The target is a DHFR domain-containing protein from an unclassified Flavobacterium.

Target sequence: MKVVLIANLSANGKVLLADNPSTQEAPQEALGYFVEQANLNGNLILGRKTYEVMQQFPGGLKAFFPNVEIVLMSHSKISVEGFTVVNNPEEAINYLSEKGFKEIIVGGGVQVYNEFLDRELVTDVYFNFVPMIIGNGGIIGNSDELNTKFKIADNKLLTKNIAQIHLVKI

Starting minibinder: DEEEKEKKEKLLRIMLGLAPYFLKRIKDLLSSPPSNFSSSGKGKEKPKKFLRDVLANMFKALFEFLKEN

Backbone model:
Amino acid sequence: MKVVLIANLSANGKVLLADNPSTQEAPQEALGYFVEQANLNGNLILGRKTYEVMQQFPGGLKAFFPNVEIVLMSHSKISVEGFTVVNNPEEAINYLSEKGFKEIIVGGGVQVYNEFLDRELVTDVYFNFVPMIIGNGGIIGNSDELNTKFKIADNKLLTKNIAQIHLVKI
Amino acid sequence: DEEEKEKKEKLLRIMLGLAPYFLKRIKDLLSSPPSNFSSSGKGKEKPKKFLRDVLANMFKALFEFLKEN
């Protein structure tokens, strides 16, 4: 099972998601890449906050992800019509594994990224660095005890303005 | 109210900005004969279909939004 974390970041490591005010100033290719990868893999794990922001778009989440198995992570015991809600990363992985997925996409927000990392569940990381230095946004890796090592499997420019690094857990 | 209108316009602008990205991706795939399966990813042999489906669904959502407003 591959657990793939995809994050768009400023050059100084701030997360650029729909709830980050600076996301509109980032190259649209970063958001497009994220949407494209989730659709190609057919699944996506999102936190409740990111879900709520994306539902404000015309047509909601389904406008971006028409044939994607979406799993919402929430510590609150809530029901969201049309979506599977899980309480923790292990439940999300088990659910998608039972659906037959061999590669799953962790799409954020920041809390979801950090919960998966803190449990050492992430096998692959794709960081897309946008050439911005900003003060706002969450940070991936905010637990003092987190010390997971990766090797660089690949690096490339997605565009002239987006640098990608692919990390694989050692 | 004015804050809500500005927020909806921002979201609309973001969504409209994605259309050129996906059109370019579809164009690139049409111009690249045999991008067969470079990494044997399931679904990579159907990237044109997925991208077209995403575009169609986004335009449907935009159209319905404009009808209501």
């Amino acid at each position: 099972m591959k657990v793939v974390l995809i994050a768009n970041l400023s050059a100084n490591g701030k997360v650029l998601l729909a709830d980050n005010p600076s996301t509109q100033e980032a190259p649209q290719e970063a958001l497009g890449y994220f949407v494209e990868q989730a659709n190609l893999n057919g699944n996506l794990i999102l936190g409740r906050k990111t879900y709520e922001v994306m539902q404000q778009f015309p047509g909601g989440l389904k406008a971006f992800f028409p044939n994607v198995e979406i799993v919402l992570m929430s510590h609150s015991k809530i029901s969201v019509e049309g979506f599977t809600v899980v309480n923790n990363p292990e439940e999300a992985i088990n659910y998608l594994s039972e659906k037959g997925f061999k590669e799953i996409i962790v799409g954020g927000g920041v809390q979801v990224y950090n919960e998966f990392l803190d449990r050492e569940l992430v096998t692959d990381v794709y960081f897309n660095f946008v050439p911005m230095i900003i003060g706002n946004g969450g940070i991936i890796g905010n637990s003092d005890e987190l010390n997971t090592k990766f090797k660089i499997a690949d690096n490339k420019l997605l565009t002239k303005n987006i640098a990608q690094i692919h990390l694989v857990k050692i | 109210d004015e804050e809500e209108k500005e927020k909806k316009e921002k979201l609309l602008r973001i969504m409209l900005g994605l259309a050129p990205y996906f059109l370019k991706r579809i164009k690139d795939l049409l111009s690249s004969p045999p991008s067969n399966f470079s990494s044997s990813g399931k679904g990579k042999e159907k990237p044109k279909k997925f991208l077209r489906d995403v575009l169609a669904n986004m335009f449907k959502a935009l159209f319905e939004f404009l009808k209501e407003n």

All structures and binding outcomes here are computed predictions, and none has been measured.

## Candidate 1

Binder K10 rests against target Q24, L18 against target L31 and F64, and F65 against target P58. What do K10→E, L18→S and F65→I do?

Result: The candidate scores below the start, which remains the working design. No reliable binding pose emerges. Losing leucine's hydrophobic packing is a plausible cause, though the mutations are not tested separately.

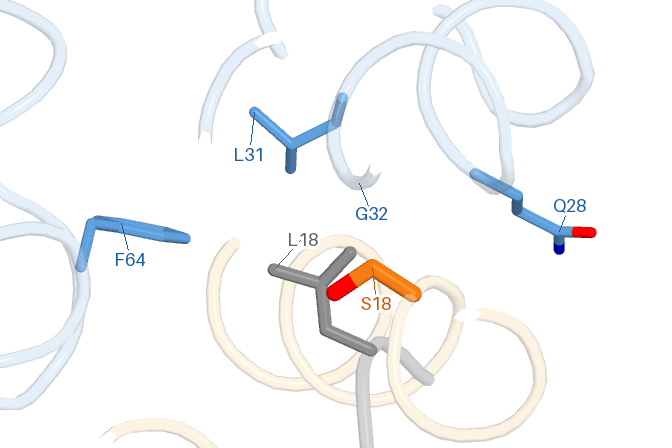
L18→S near target Q28, L31, G32 and F64, with the old side chain gray, the new one orange and target residues blue. Only one of the repeated predictions is pictured each time, with dashes for its possible hydrogen bonds; some don't hold up in repeat predictions, and the text doesn't count them.

## Candidate 2

In the binder's first helix, I14 touches target F57. In the second, P47 grazes target L40, while N57 hydrogen-bonds to the backbone of target K62 and A63 and touches P66. How do I14→T, P47→R and N57→S fare?

Result: Scoring above the start, this becomes the working design. R47 forms a salt bridge with target E36 and lies against L40, which may explain the gain. T14 keeps target F57, and S57 keeps target P66 and the A63 backbone bond.

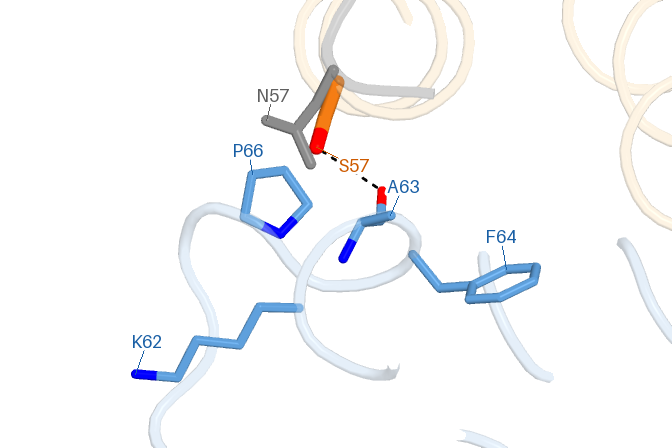
N57→S beside target K62, A63, F64 and P66.

## Candidate 3

Binder L11 lies against target Q56 and F57, and M58 against target F64. What follows from L11→R and M58→L?

Result: The pair scores above the working design and is carried forward. R11 keeps the old packing and adds a hydrogen bond to target Q56, while L58 still meets target F64. Either the new bond or leucine's fit could be responsible.

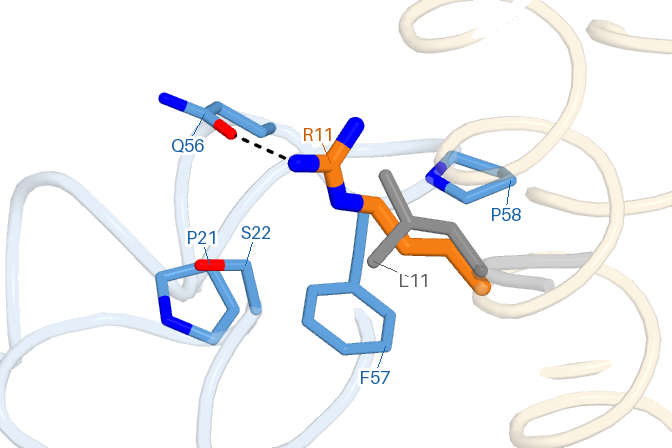
L11→R near target Q56, F57 and P58.

## Candidate 4

Along the first helix, binder L18 touches target L31 and F64, Y21 covers target E29 and G32 and hydrogen-bonds to E36 and the Y33 backbone, and R25 pairs with target E36. What about L18→V, Y21→H and R25→Y?

Result: This scores far below the working design, with no dependable pose. Shorter side chains and a lost positive charge probably undo both the packing and the bonds to target E36.

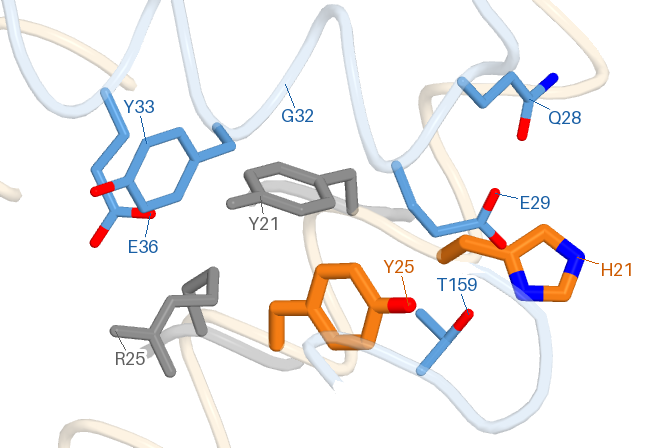
R25→Y and Y21→H, overlaid on the earlier design's pose, near target E29, G32, Y33 and E36.

## Candidate 5

Binder K10 now makes a salt bridge with target E25, R11 engages target Q56 and F57, and L58 meets target F64. How do K10→E, R11→M and L58→F compare?

Result: They score far below the working design. E10 leaves target E25 for S22, M11 packs without the hydrogen bond to target Q56, and F58 touches target A63 and F64. Charge repulsion at position 10 or crowding at 58 may contribute.

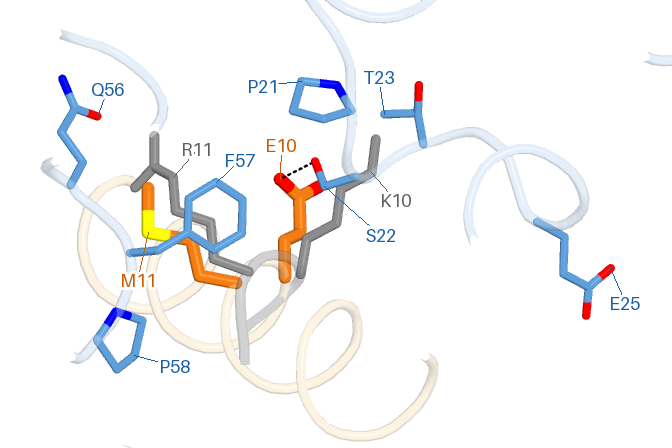
R11→M and K10→E near target S22, E25, Q56, F57 and P58.

## Candidate 6

Binder K10 pairs with target E25, M15 spans target F57, P58 and F64, and L51 leans on target E36. What happens with K10→S, M15→S and L51→F?

Result: The candidate scores far below the working design. S10 trades the salt bridge for a hydrogen bond to target Q24, S15 reaches only target P58, and F51 stays on target E36. Serine is probably too small and polar to cover methionine's hydrophobic patch.

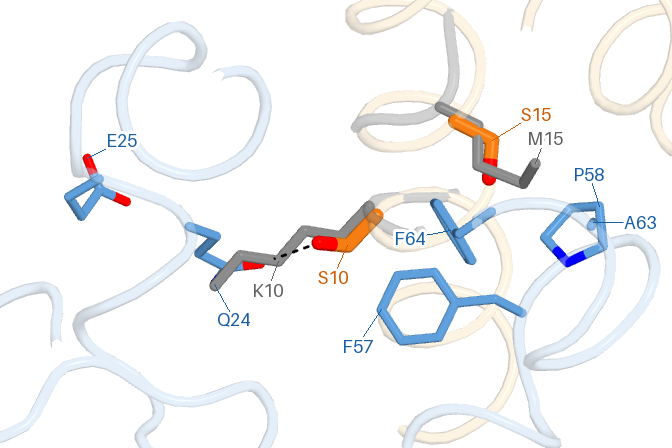
M15→S and K10→S with target Q24, E25, F57, P58 and F64.

## Candidate 7

Binder M15 covers target F57, P58 and F64, loop residue K42 hydrogen-bonds to the target L40 backbone, and R52 has no lasting contact. Where do M15→S, K42→R and R52→K land?

Result: They score below the working design. S15 again loses both target phenylalanines, and neither R42 nor K52 holds a contact. The repeated loss suggests that methionine matters, although the missing loop bond may also count.

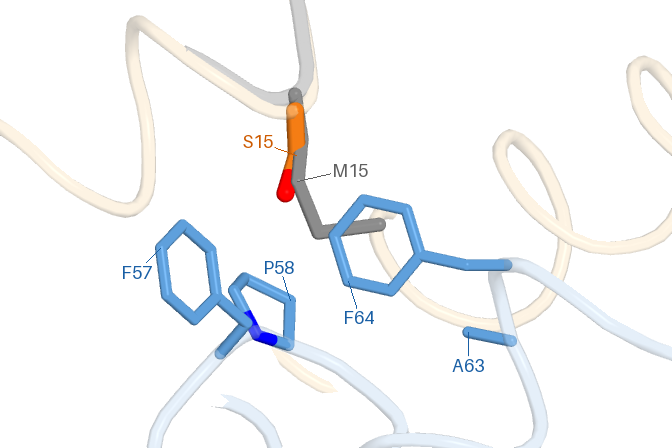
M15→S facing target F57, P58, A63 and F64.

## Candidate 8

Binder K10 pairs with target E25, Y21 contacts target E29, G32, Y33 and E36, and L51 also touches target E36. What comes of K10→E, Y21→N and L51→H?

Result: The candidate scores far below the working design and cannot be placed reliably. Asparagine likely lacks the reach and surface of tyrosine, but the charge reversal and histidine could share the blame.

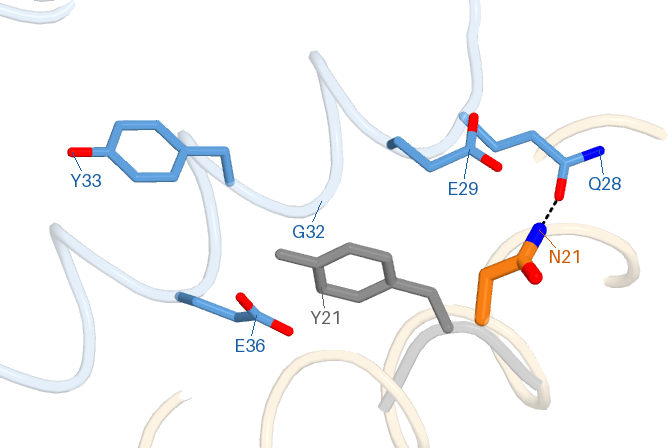
Y21→N near target E29, G32, Y33 and E36.

## Candidate 9

Within the first helix, binder T14 meets target F57, and L18 meets target L31 and F64. What is the effect of T14→P and L18→F?

Result: The pair scores far below the working design, and no convincing pose appears. Proline tends to break helices, and phenylalanine may be too bulky for leucine's place. Either could disrupt the fit.

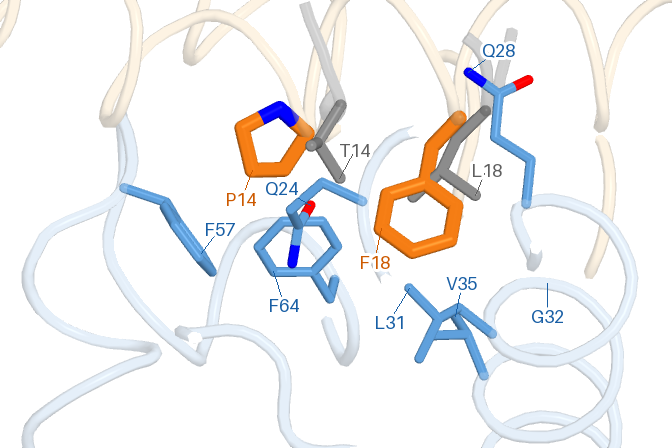
L18→F and T14→P among target L31, V35, F57 and F64.

## Candidate 10

Binder K10 bridges to target E25, while S57 bonds to the target A63 backbone and touches P66. How do K10→R and S57→A perform?

Result: These mutations score below the working design. R10 only brushes the target, and A57 touches target A63 and P66 but has no hydroxyl for the bond. Binder L58 also loses target F64. These losses seem to outweigh a new salt bridge from binder R11 to target D19.

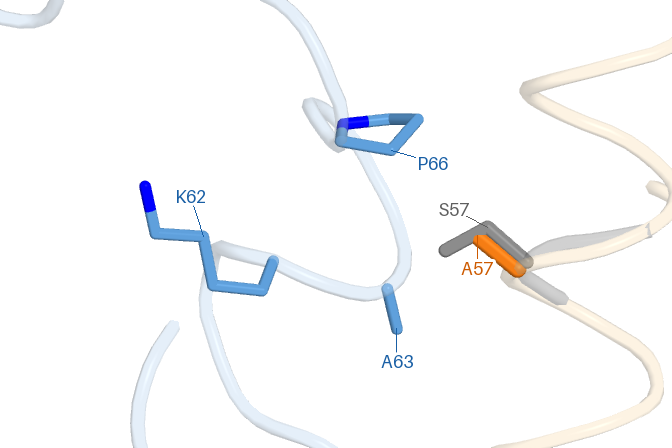
S57→A beside target K62, A63 and P66.

## Candidate 11

Binder F22 sits on target V35 and E36, V54 on target N39 and P66, and L58 on target F64. What do F22→Y, V54→I and L58→I bring?

Result: The trio scores below the working design. Y22 bonds to the target G32 backbone, I54 exchanges target P66 for V35, and I58 loses target F64. Binder Y21 also loses its bond to target E36, suggesting that small shape changes can unsettle neighbouring contacts.

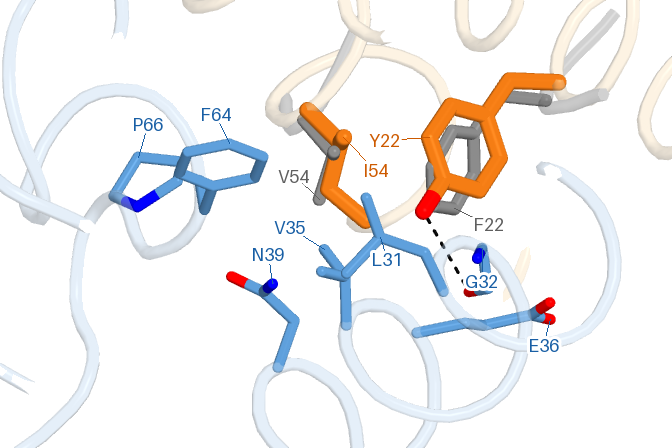
V54→I and F22→Y near target G32, V35, E36, N39 and P66.

## Candidate 12

Binder R25 forms a salt bridge with target E36. In the second helix, F50 touches target L40 and L51 touches target E36. What happens with R25→K, F50→I and L51→Y?

Result: This scores above the working design and replaces it. K25 keeps the bridge, I50 touches target N39 and L40, and Y51 hydrogen-bonds to target E36 while reaching L40. Elsewhere, binder R11 pairs with target D19 and A61 meets target P58. Better packing around target L40 may help, but no single mutation can be credited.

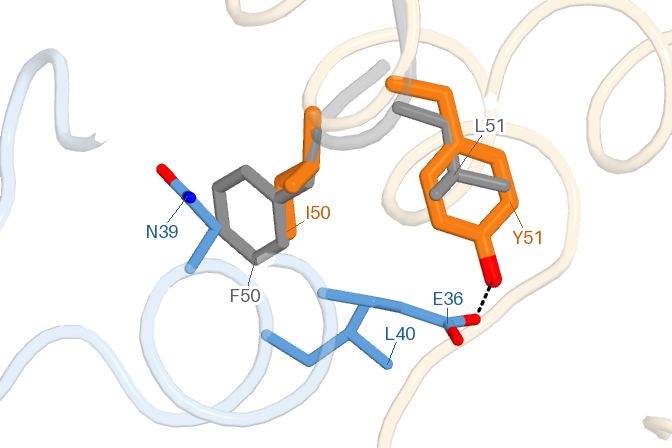
F50→I and L51→Y against target E36, N39 and L40.

## Candidate 13

Binder K7 has no stable partner, while K25 forms a salt bridge and Y51 a hydrogen bond with target E36. How do K7→H, K25→R and Y51→F fare?

Result: The candidate scores level with the working design, which stays. H7 remains free, R25 keeps the bridge, and F51 still lies on target E36 and L40. The tyrosine hydroxyl appears dispensable here.

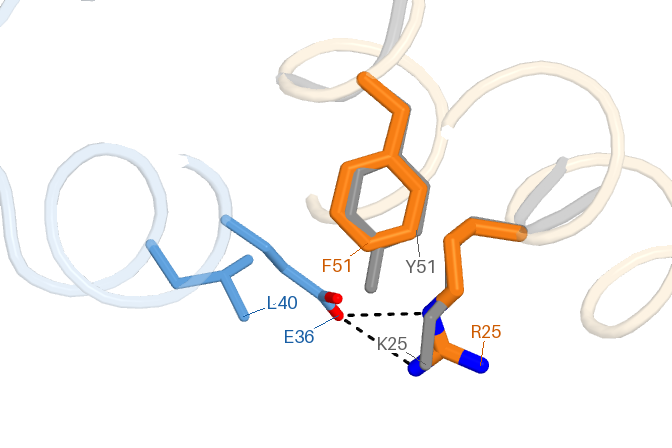
Y51→F and K25→R beside target E36 and L40.

## Candidate 14

Binder K24 and loop residue S39 make no lasting contacts, and A61 touches target P58. What about K24→R, S39→A and A61→G?

Result: They score about the same as the working design and are not kept. R24 skims target E29, A39 stays free, and G61 only grazes target P58 and G59. Alanine's contact seems to contribute little.

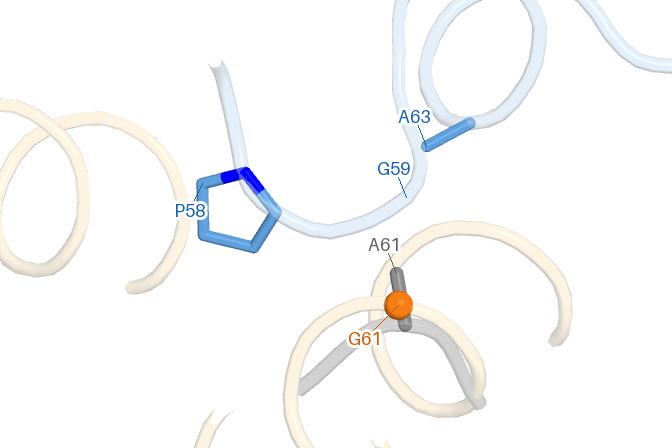
A61→G near target P58, G59 and A63.

## Candidate 15

Binder K42 bonds to the target L40 backbone, D53 brushes target P66 and N67, and A61 meets target P58. What follows from K42→M, D53→F and A61→H?

Result: With the two scoring about alike, the working design stays. M42 rests on target L40, F53 on target P66 and N67, and H61 on target G59 and A63. This packing may merely offset losses, including the loop bond and binder R11's bridge to target D19.

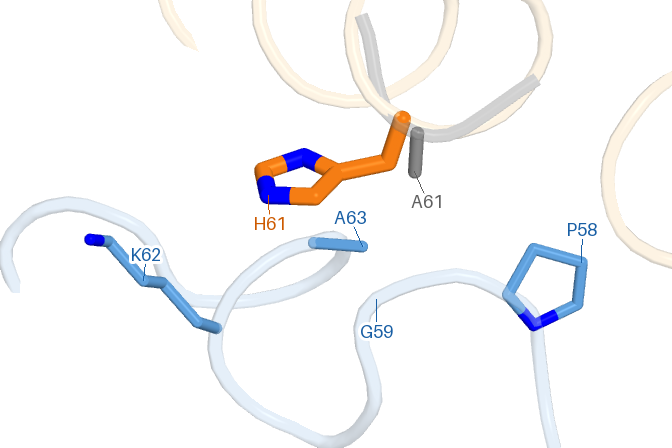
A61→H near target P58, G59, K62 and A63.

## Candidate 16

Binder R11 engages target D19, Q56 and F57, L12 has no regular partner, and F22 lies on target V35 and E36. How do R11→Q, L12→W and F22→W compare?

Result: Together they score below the working design. Q11 keeps the packing but loses arginine's polar bonds, W12 reaches target P58, and W22 retains the old contacts. The contacts alone do not settle the cause.

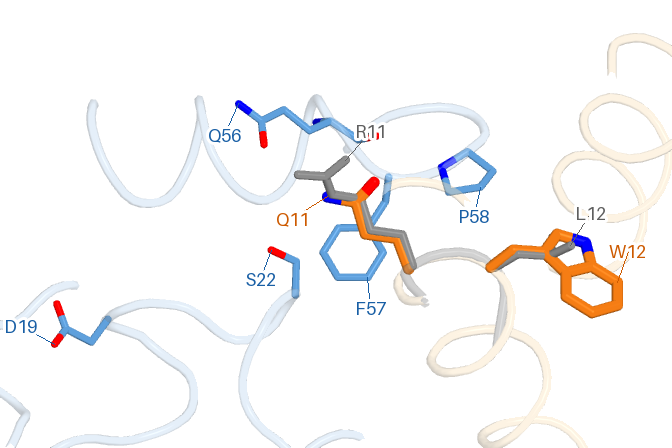
R11→Q and L12→W with target D19, Q56, F57 and P58.

## Candidate 17

Binder K7 is unengaged, while R11 bonds to target D19 and Q56 and touches F57. What do K7→H and R11→L do?

Result: This scores on a par with the working design and is not adopted. L11 lies against target Q56 and F57, and H7 hydrogen-bonds to target Q56. Either histidine compensates or arginine's polar bonds add little.

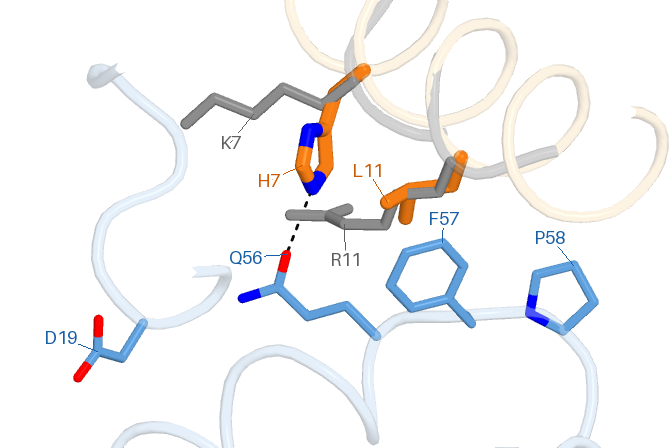
R11→L and K7→H near target D19, Q56, F57 and P58.

## Candidate 18

Binder R11 contacts target D19, Q56 and F57, K25 pairs with target E36, and R47 now touches only target L40. Where do R11→N, K25→R and R47→K land?

Result: They score roughly even with the working design, which is retained. N11 keeps only target F57, R25 preserves the salt bridge, and K47 scarcely reaches target L40. Arginine therefore seems optional at binder positions 11 and 47, which casts suspicion on the tryptophans in candidate 16.

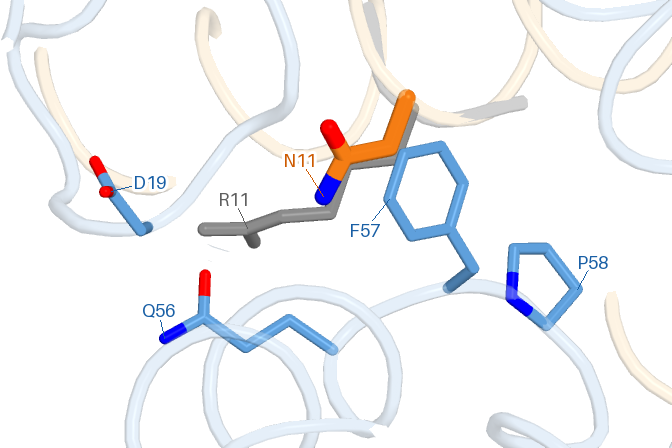
R11→N near target D19, Q56, F57 and P58.

## What this target wants

Candidate 12 is the best design overall, scoring far above the start with a confidently predicted interface. It carries L11→R, I14→T, R25→K, P47→R, F50→I, L51→Y, N57→S and M58→L.

Final sequence: DEEEKEKKEKRLRTMLGLAPYFLKKIKDLLSSPPSNFSSSGKGKEKRKKIYRDVLASLFKALFEFLKEN

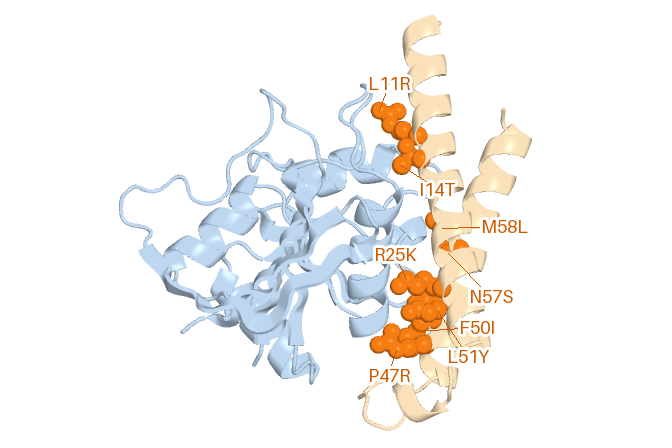
The final complex, with the target pale blue, the binder pale orange and side chains that differ from the start shown as orange spheres.

The predictions favor hydrophobic cover for target L31, F57, P58 and F64, supplied by binder M15, L18 and L58. Around target E36, they favor binder Y21 and F22, lysine or arginine at 25, and tyrosine or phenylalanine at 51. Binder I50 and V54 extend the packing over target N39, L40 and P66, and S57 offers a hydrogen bond to the target A63 backbone. Binder positions 7, 11 and 61 appear tolerant of varied side chains.

Because mutations always come in groups, these preferences are inferences. The predictions favor keeping binder K10 and avoiding serine at 15, proline at 14, replacements for L18 or Y21, larger rings at 22, and phenylalanine or isoleucine at 58.